Researcher: The binder covers a largely hydrophobic surface, a beta strand and a neighbouring helix, on a DsbA family protein from Lactobacillus nasalidis.

The target is: MFELFLFINPLGLSCYQLEKRIRLLAAELKLEISVNYIPMVTMEAMKADMVKRNWNFNTSINLASYHDASVSAQSFYYAVQIAYGKKKARSFLFKLQESLSDGQRCYSPQLARELLKQLGTDLAEVEAAM

The starting 89-residue minibinder is: NPNGDDTNLIVRQRGSRFFIFMIPKAGDDIMPPFASENGRTFDLDGVRVVIIRDGRPLTDEQRADLSRYLRALVAVANGDDEELRRILQ

Structure prediction before any mutation:
């Protein structure tokens, strides 16, 4: 039995695709696994993600804004987990990353609220858990 | 690959269960609590692997299997599909 704990950037590249690859590996090796996500939104993690994505980060304002956004996303992620459980929080994470993947939108608390509505969650309950 | 570059892989064994923490290098400052538990550290294709056991020895076969599984997880984390195929052959 393998219990995986993936430390991830909630605003980063697709955790859905990573989990898909890990589950294919587990099936190939006949391993029983569970997958858990732990948001890691430190300034260092945000800077590293911006470098990996080839964003311009020599301006501290962009890093600070990205960090604030990631802290907001982390707060929503945990609130969904508290109010609705781990499976719903994972769905929120996947939808969030998918909605940002084409570069057409930047993260905002309004985007998070839209996704919560699409997931059928009660926004008041989620925000009360924040 | 959201967790690819410079990943730390911490493996903790408790009985028949393996707890595997995949932590980007940017999270090195959360590593110290895991490293203080008699962990053995080695490099596996650019990934720092720390293995922490509950004091029970593994057979040579179990060690080889664990090593193969960890190398495959590292290849997945790095998005290295060529290496992954090589390991699974």
């Amino acid at each position: 039995m393998f219990e995986l704990f993936l430390f991830i950037n909630p605003l980063g590249l697709s955790c859905y695709q990573l989990e898909k690859r890990i589950r294919l590996l587990a099936a190939e090796l006949k391993l029983e696994i569970s997958v858990n996500y732990i948001p890691m939104v430190t300034m260092e993690a945000m800077k590293a993600d911006m470098v990996k994505r080839n964003w311009n980060f020599n301006t501290s304002i962009n890093l600070a804004s990205y960090h604030d956004a990631s802290v907001s996303a982390q707060s929503f992620y945990y609130a969904v987990q508290i109010a609705y459980g781990k499976k719903k929080a994972r769905s929120f994470l996947f939808k969030l990353q998918e909605s940002l993947s084409d570069g057409q939108r930047c993260y905002s608390p309004q985007l998070a609220r839209e996704l919560l509505k699409q997931l059928g969650t009660d926004l008041a309950e989620v925000e009360a858990a924040m | 690959n959201p967790n690819g570059d410079d990943t730390n892989l911490i493996v903790r064994q408790r009985g028949s269960r393996f707890f595997i923490f995949m932590i980007p290098k940017a999270g090195d400052d959360i590593m110290p609590p895991f490293a203080s538990e008699n962990g053995r550290t080695f490099d596996l294709d650019g990934v720092r692997v720390v293995i922490i056991r509950d004091g029970r020895p593994l057979t040579d076969e179990q060690r080889a299997d664990l090593s193969r599984y960890l190398r495959a997880l590292v290849a997945v984390a790095n998005g290295d599909d060529e290496e992954l195929r090589r390991i699974l052959q």

How do they meet?

Modeller: All structures and binding outcomes here are computed, and none is measured. The binder's second strand makes backbone hydrogen bonds with target Met1, Glu3, Phe5 and Phe7, while its two helices meet target Phe2, Arg21, Leu25 and nearby residues. Each design is compared with its parent, the best design so far.

Researcher: Is F19P worth making in the binder?

Modeller: Probably not; predicted binding falls sharply. Binder Phe19, in the pairing strand, rests against target Glu3 and Phe5, but the variant has no reliable placement. Proline probably distorts the strand.

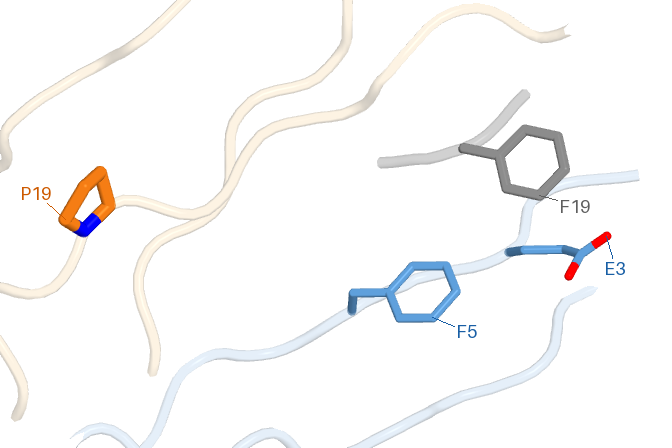
F19P overlaid on the parent's pose, with the old side chain gray, the new one orange, and target Glu3 and Phe5 blue. In every panel, a dashed line is a polar contact in that particular model; the description keeps to bonds found in a majority of the models.

Researcher: Would Y69E disrupt binding?

Modeller: Yes, severely, in the prediction. Tyr69, in the binder's first helix, lies against target Phe2, Leu29 and Leu31. With glutamate no convincing complex forms, plausibly because burying a charge there is costly.

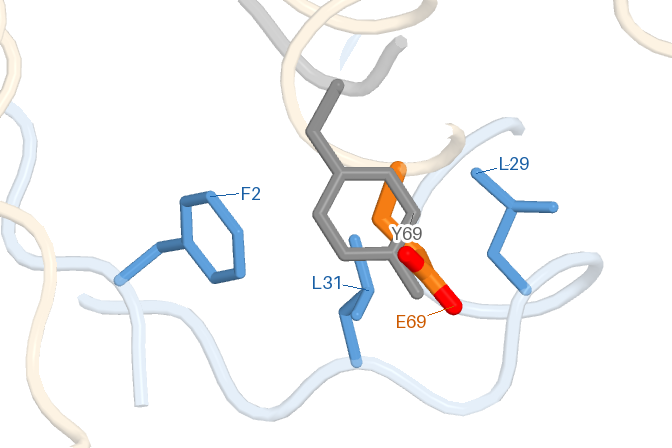
Y69E beside target Phe2, Leu29 and Leu31.

Researcher: Where does G4S belong: stronger, weaker or unchanged?

Modeller: Unchanged, as modelled, so the parent stays. Neither glycine nor serine in this binder loop keeps contact with the target.

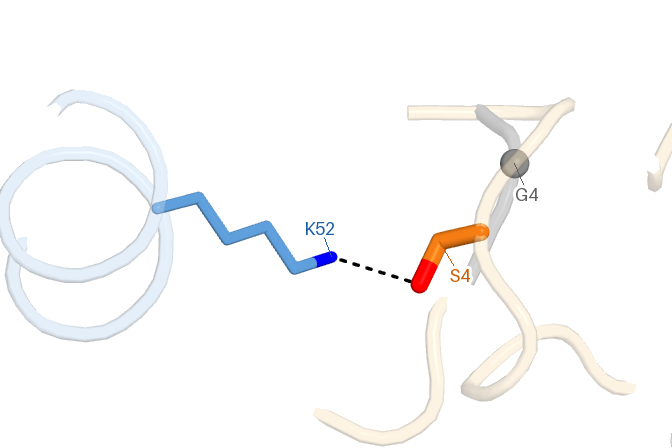
G4S with target Lys52.

Researcher: Should I prioritize M22Y?

Modeller: No, expected binding falls. Both residues hydrogen-bond through the strand backbone to target Phe5 and Phe7 and touch Leu6, so the contacts don't explain the loss. A rigid ring may fit less well than flexible methionine.

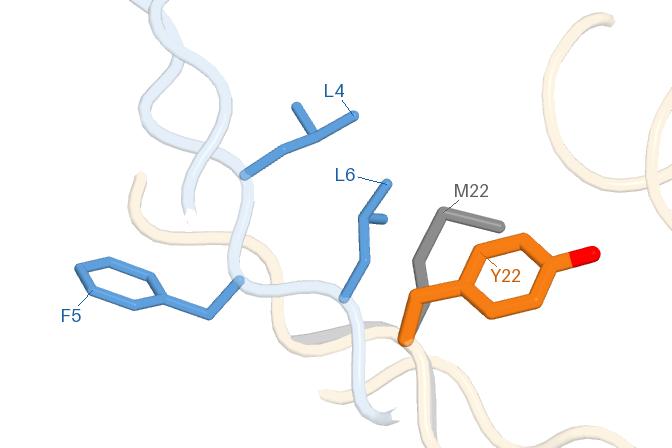
M22Y beside target Leu4, Phe5 and Leu6.

Researcher: How would a design carrying F18P and G79L fare?

Modeller: Likely far worse than the parent. Binder Phe18 touches target Phe2 and makes backbone hydrogen bonds to Met1 and Glu3, while Gly79, in a binder loop, has no lasting contact. The variant cannot be placed with confidence. Proline lacks the amide hydrogen used in strand pairing, which makes it the suspect, though the two substitutions aren't separated.

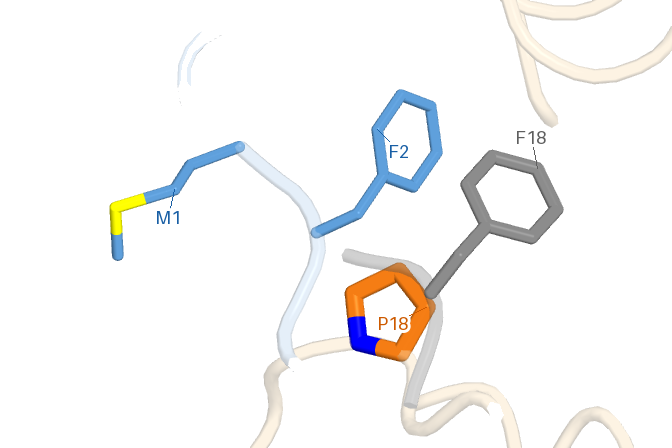
F18P beside target Met1 and Phe2.

Researcher: Is F21P worth a try?

Modeller: Probably not; a large drop in binding is predicted. Binder Phe21 lies against target Phe5 and Phe7, and proline leaves no dependable binding mode. Lost aromatic packing and a distorted strand could both contribute.

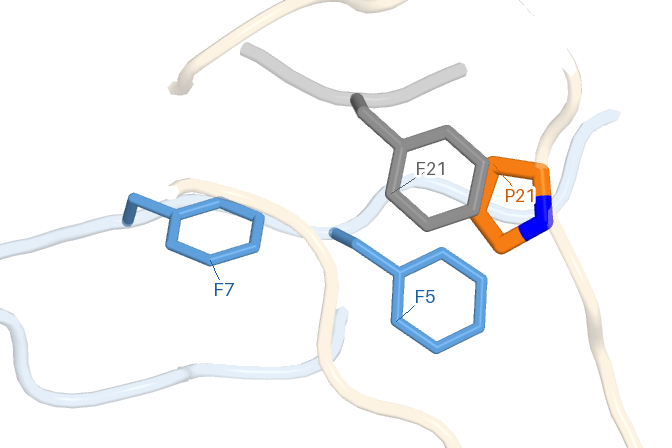
F21P overlaid on the parent's pose, with target Phe5 and Phe7.

Researcher: Would K25D disrupt binding?

Modeller: No, it enhances predicted binding, and this design becomes the parent. Binder Lys25, in the loop after the strand, has no steady partner, whereas aspartate hydrogen-bonds to target Ser14 and forms a salt bridge with Lys52. A negative charge probably suits that lysine's surroundings better. Elsewhere, binder Ser16, Asp65 and Tyr69 gain contacts, while Pro24 and Ile30 lose some.

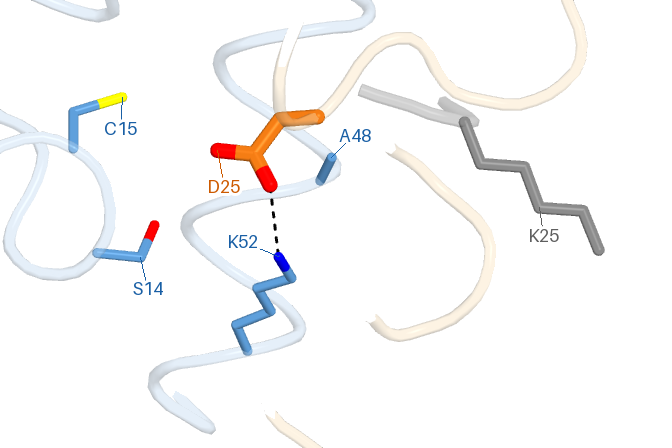
K25D, with the old binder overlaid on the new pose, near target Ser14, Cys15, Ala48 and Lys52.

Researcher: Is F34T stronger, weaker or unchanged?

Modeller: No change is predicted, and it isn't kept. Neither residue in this binder loop steadily engages the target, though binder Ile20 loses touch with target Phe2.

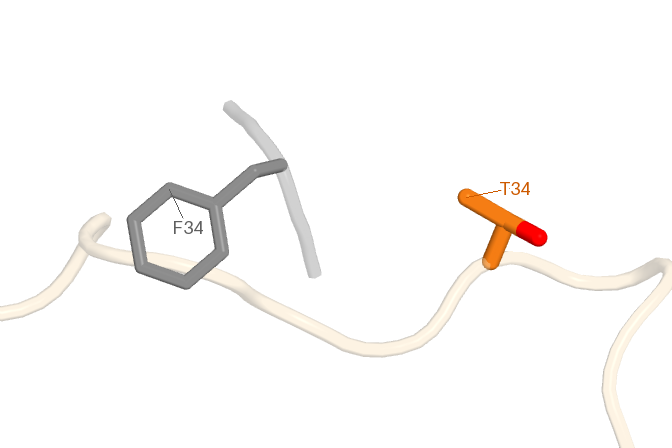
F34T, with the old binder overlaid on the new pose and no target residue close enough to draw.

Researcher: Does V76W deserve priority?

Modeller: No, computed binding falls steeply. Val76, in the binder's first helix, nestles against target Leu18, Arg21 and Ile22. Tryptophan gives no credible complex, probably because it is too bulky for that space.

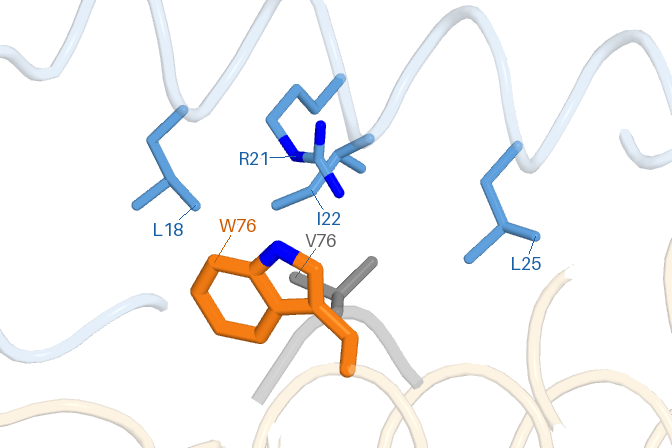
V76W among target Leu18, Arg21, Ile22 and Leu25.

Researcher: Were the binder to carry I20V, how would it compare?

Modeller: Likely on par with the parent, which stays. The shorter valine gives up target Phe2 but keeps Leu4 and the backbone bonds to Glu3 and Phe5. Other contacts shift, but this strand position apparently can spare a methyl group.

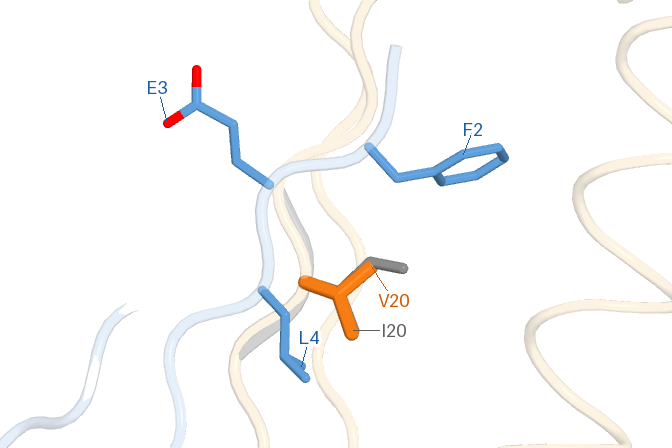
I20V beside target Phe2, Glu3 and Leu4.

Researcher: I'm thinking about L84I. Worth it?

Modeller: Not for binding; no change is expected, so it is left out. Either isomer, in the binder's second helix, leans on target Arg21. Binder Pro24 also reaches target Cys15, without evident benefit.

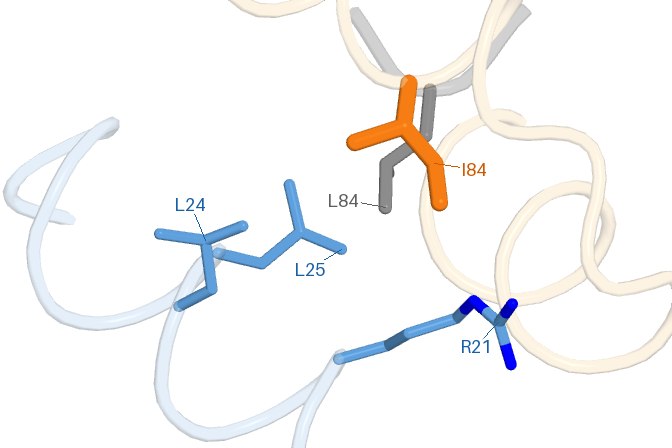
L84I beside target Arg21, Leu24 and Leu25.

Researcher: Would A72P disrupt binding?

Modeller: No, modelled binding looks undisturbed, and the parent stands. Binder Ala72 touches target Leu25, and proline adds Leu29. Proline usually strains a helix, so the extra packing may offset a cost.

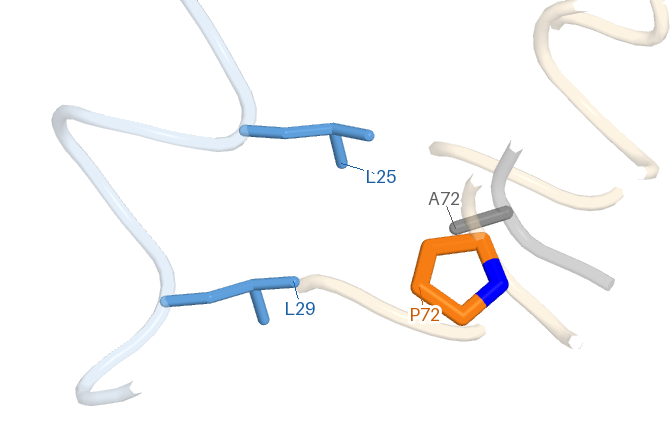
A72P beside target Leu25 and Leu29.

Researcher: How would you sort R68L: stronger, weaker or unchanged?

Modeller: Stronger, by prediction, making it the new parent. Arg68, in the binder's first helix, only grazes target Leu29 and Leu31, whereas leucine settles against both, probably a better match for their nonpolar side chains. Binder Ile30 also gains target Met40, while binder Ile20 loses target Phe2.

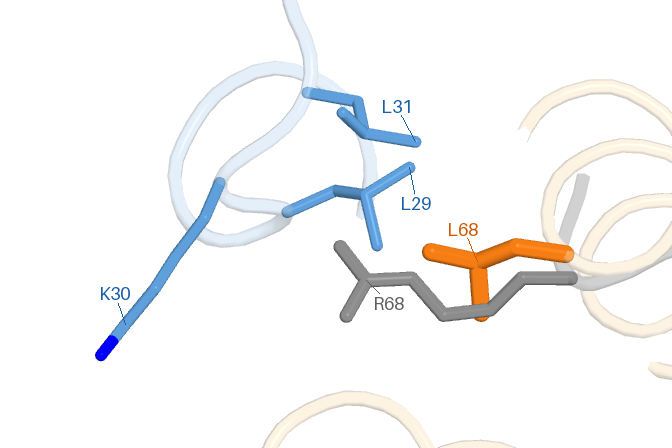
R68L beside target Leu29, Lys30 and Leu31.

Researcher: Should F18D be a priority?

Modeller: No, predicted binding drops a long way. Binder Phe18 pairs with the target strand and covers its Phe2; with aspartate, the binder finds no reliable position. Aspartate favors strands poorly and is charged, and either could be responsible.

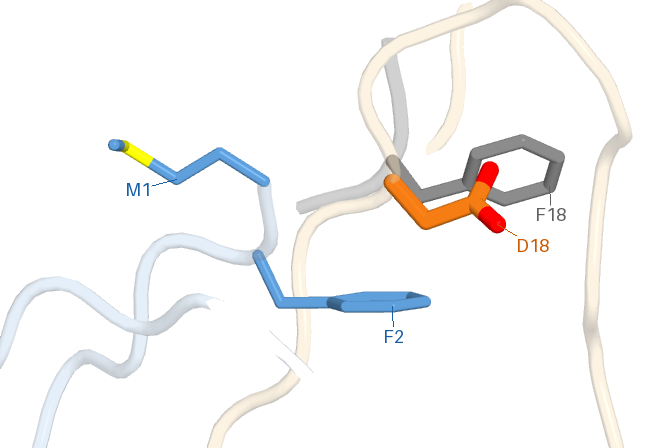
F18D beside target Met1 and Phe2.

Researcher: How would Y69L fare?

Modeller: Likely level with the parent, so it isn't adopted. Binder Tyr69 contacts target Phe2, Leu29, Leu31 and Ile33 and hydrogen-bonds to the backbone of Glu32. Leucine keeps only Phe2, while binder Leu73 picks up target Leu25. That suggests the hydrogen bond is dispensable.

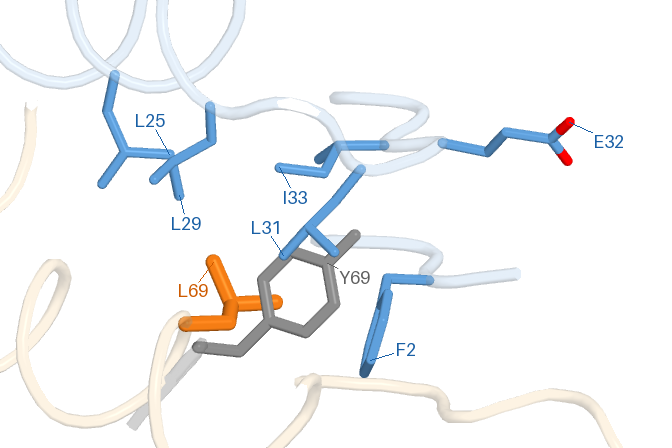
Y69L among target Phe2, Leu25, Leu29, Leu31, Glu32 and Ile33.

Researcher: Are Y69F and V76A worth making together?

Modeller: Probably, yes. A gain in binding is predicted, and both carry forward. Binder Phe69 loses target Leu29 and the Glu32 hydrogen bond, keeps Phe2, Leu31 and Ile33, and adds Leu4 and Leu25. Binder Ala76 retains target Arg21 but releases Leu18 and Ile22. Binder Met22 now reaches target Ile22, and binder Leu73 and Leu84 reach target Leu25. The smaller side chains may let the helices sit closer, but neither substitution can be credited alone.

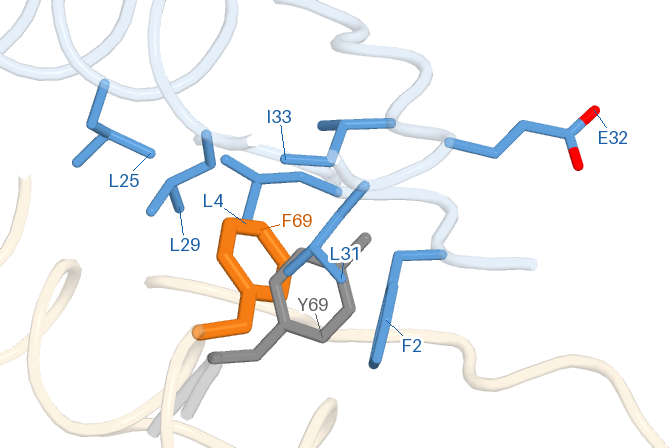
Y69F among target Phe2, Leu4, Leu25, Leu31 and Ile33.

Researcher: Would F18L disrupt binding?

Modeller: No, computed binding holds steady, and the parent stays. Leucine in the binder's strand preserves the backbone bonds to target Met1 and Glu3 and the contact with Phe2. Given the aspartate result, hydrophobicity seems to matter here more than a ring.

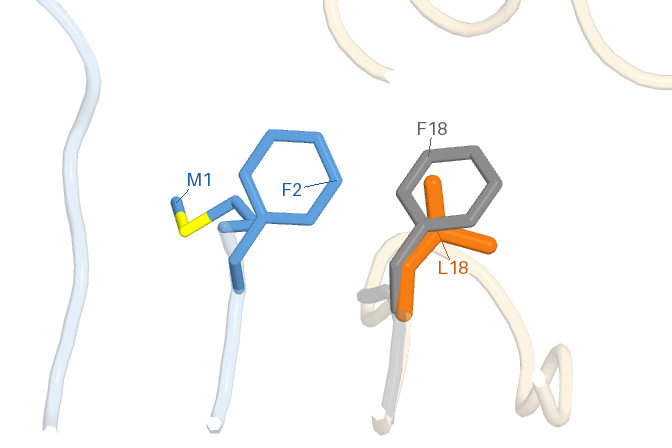
F18L beside target Met1 and Phe2.

Researcher: Which design is best overall?

Modeller: The one carrying K25D, R68L, Y69F and V76A. It is predicted to bind far better than the starting design, with a confidently modelled interface.

Its sequence is: NPNGDDTNLIVRQRGSRFFIFMIPDAGDDIMPPFASENGRTFDLDGVRVVIIRDGRPLTDEQRADLSLFLRALVAAANGDDEELRRILQ

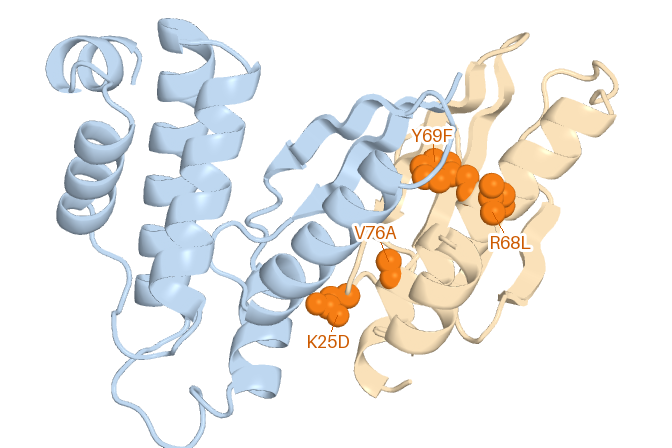
The final complex, with the target pale blue, the binder pale orange and the side chains that differ from the start as orange spheres.

Researcher: What does this target want from a binder?

Modeller: The predictions favor a regular, hydrophobic strand at binder positions 18 to 22, paired with the target from Met1 to Phe7. Phenylalanine or leucine serves at 18, isoleucine or valine at 20, and methionine is preferred to tyrosine at 22. Just beyond, they favor aspartate at 25, facing target Lys52.

On the binder's first helix they favor nonpolar side chains over target Phe2, Leu25, Leu29 and Leu31, with leucine at 68 and with phenylalanine at 69 accompanied by a small alanine at 76. They argue against proline in the pairing strand, although helix position 72 tolerates it, and against acidic residues at 18 or 69 and tryptophan's bulk at 76.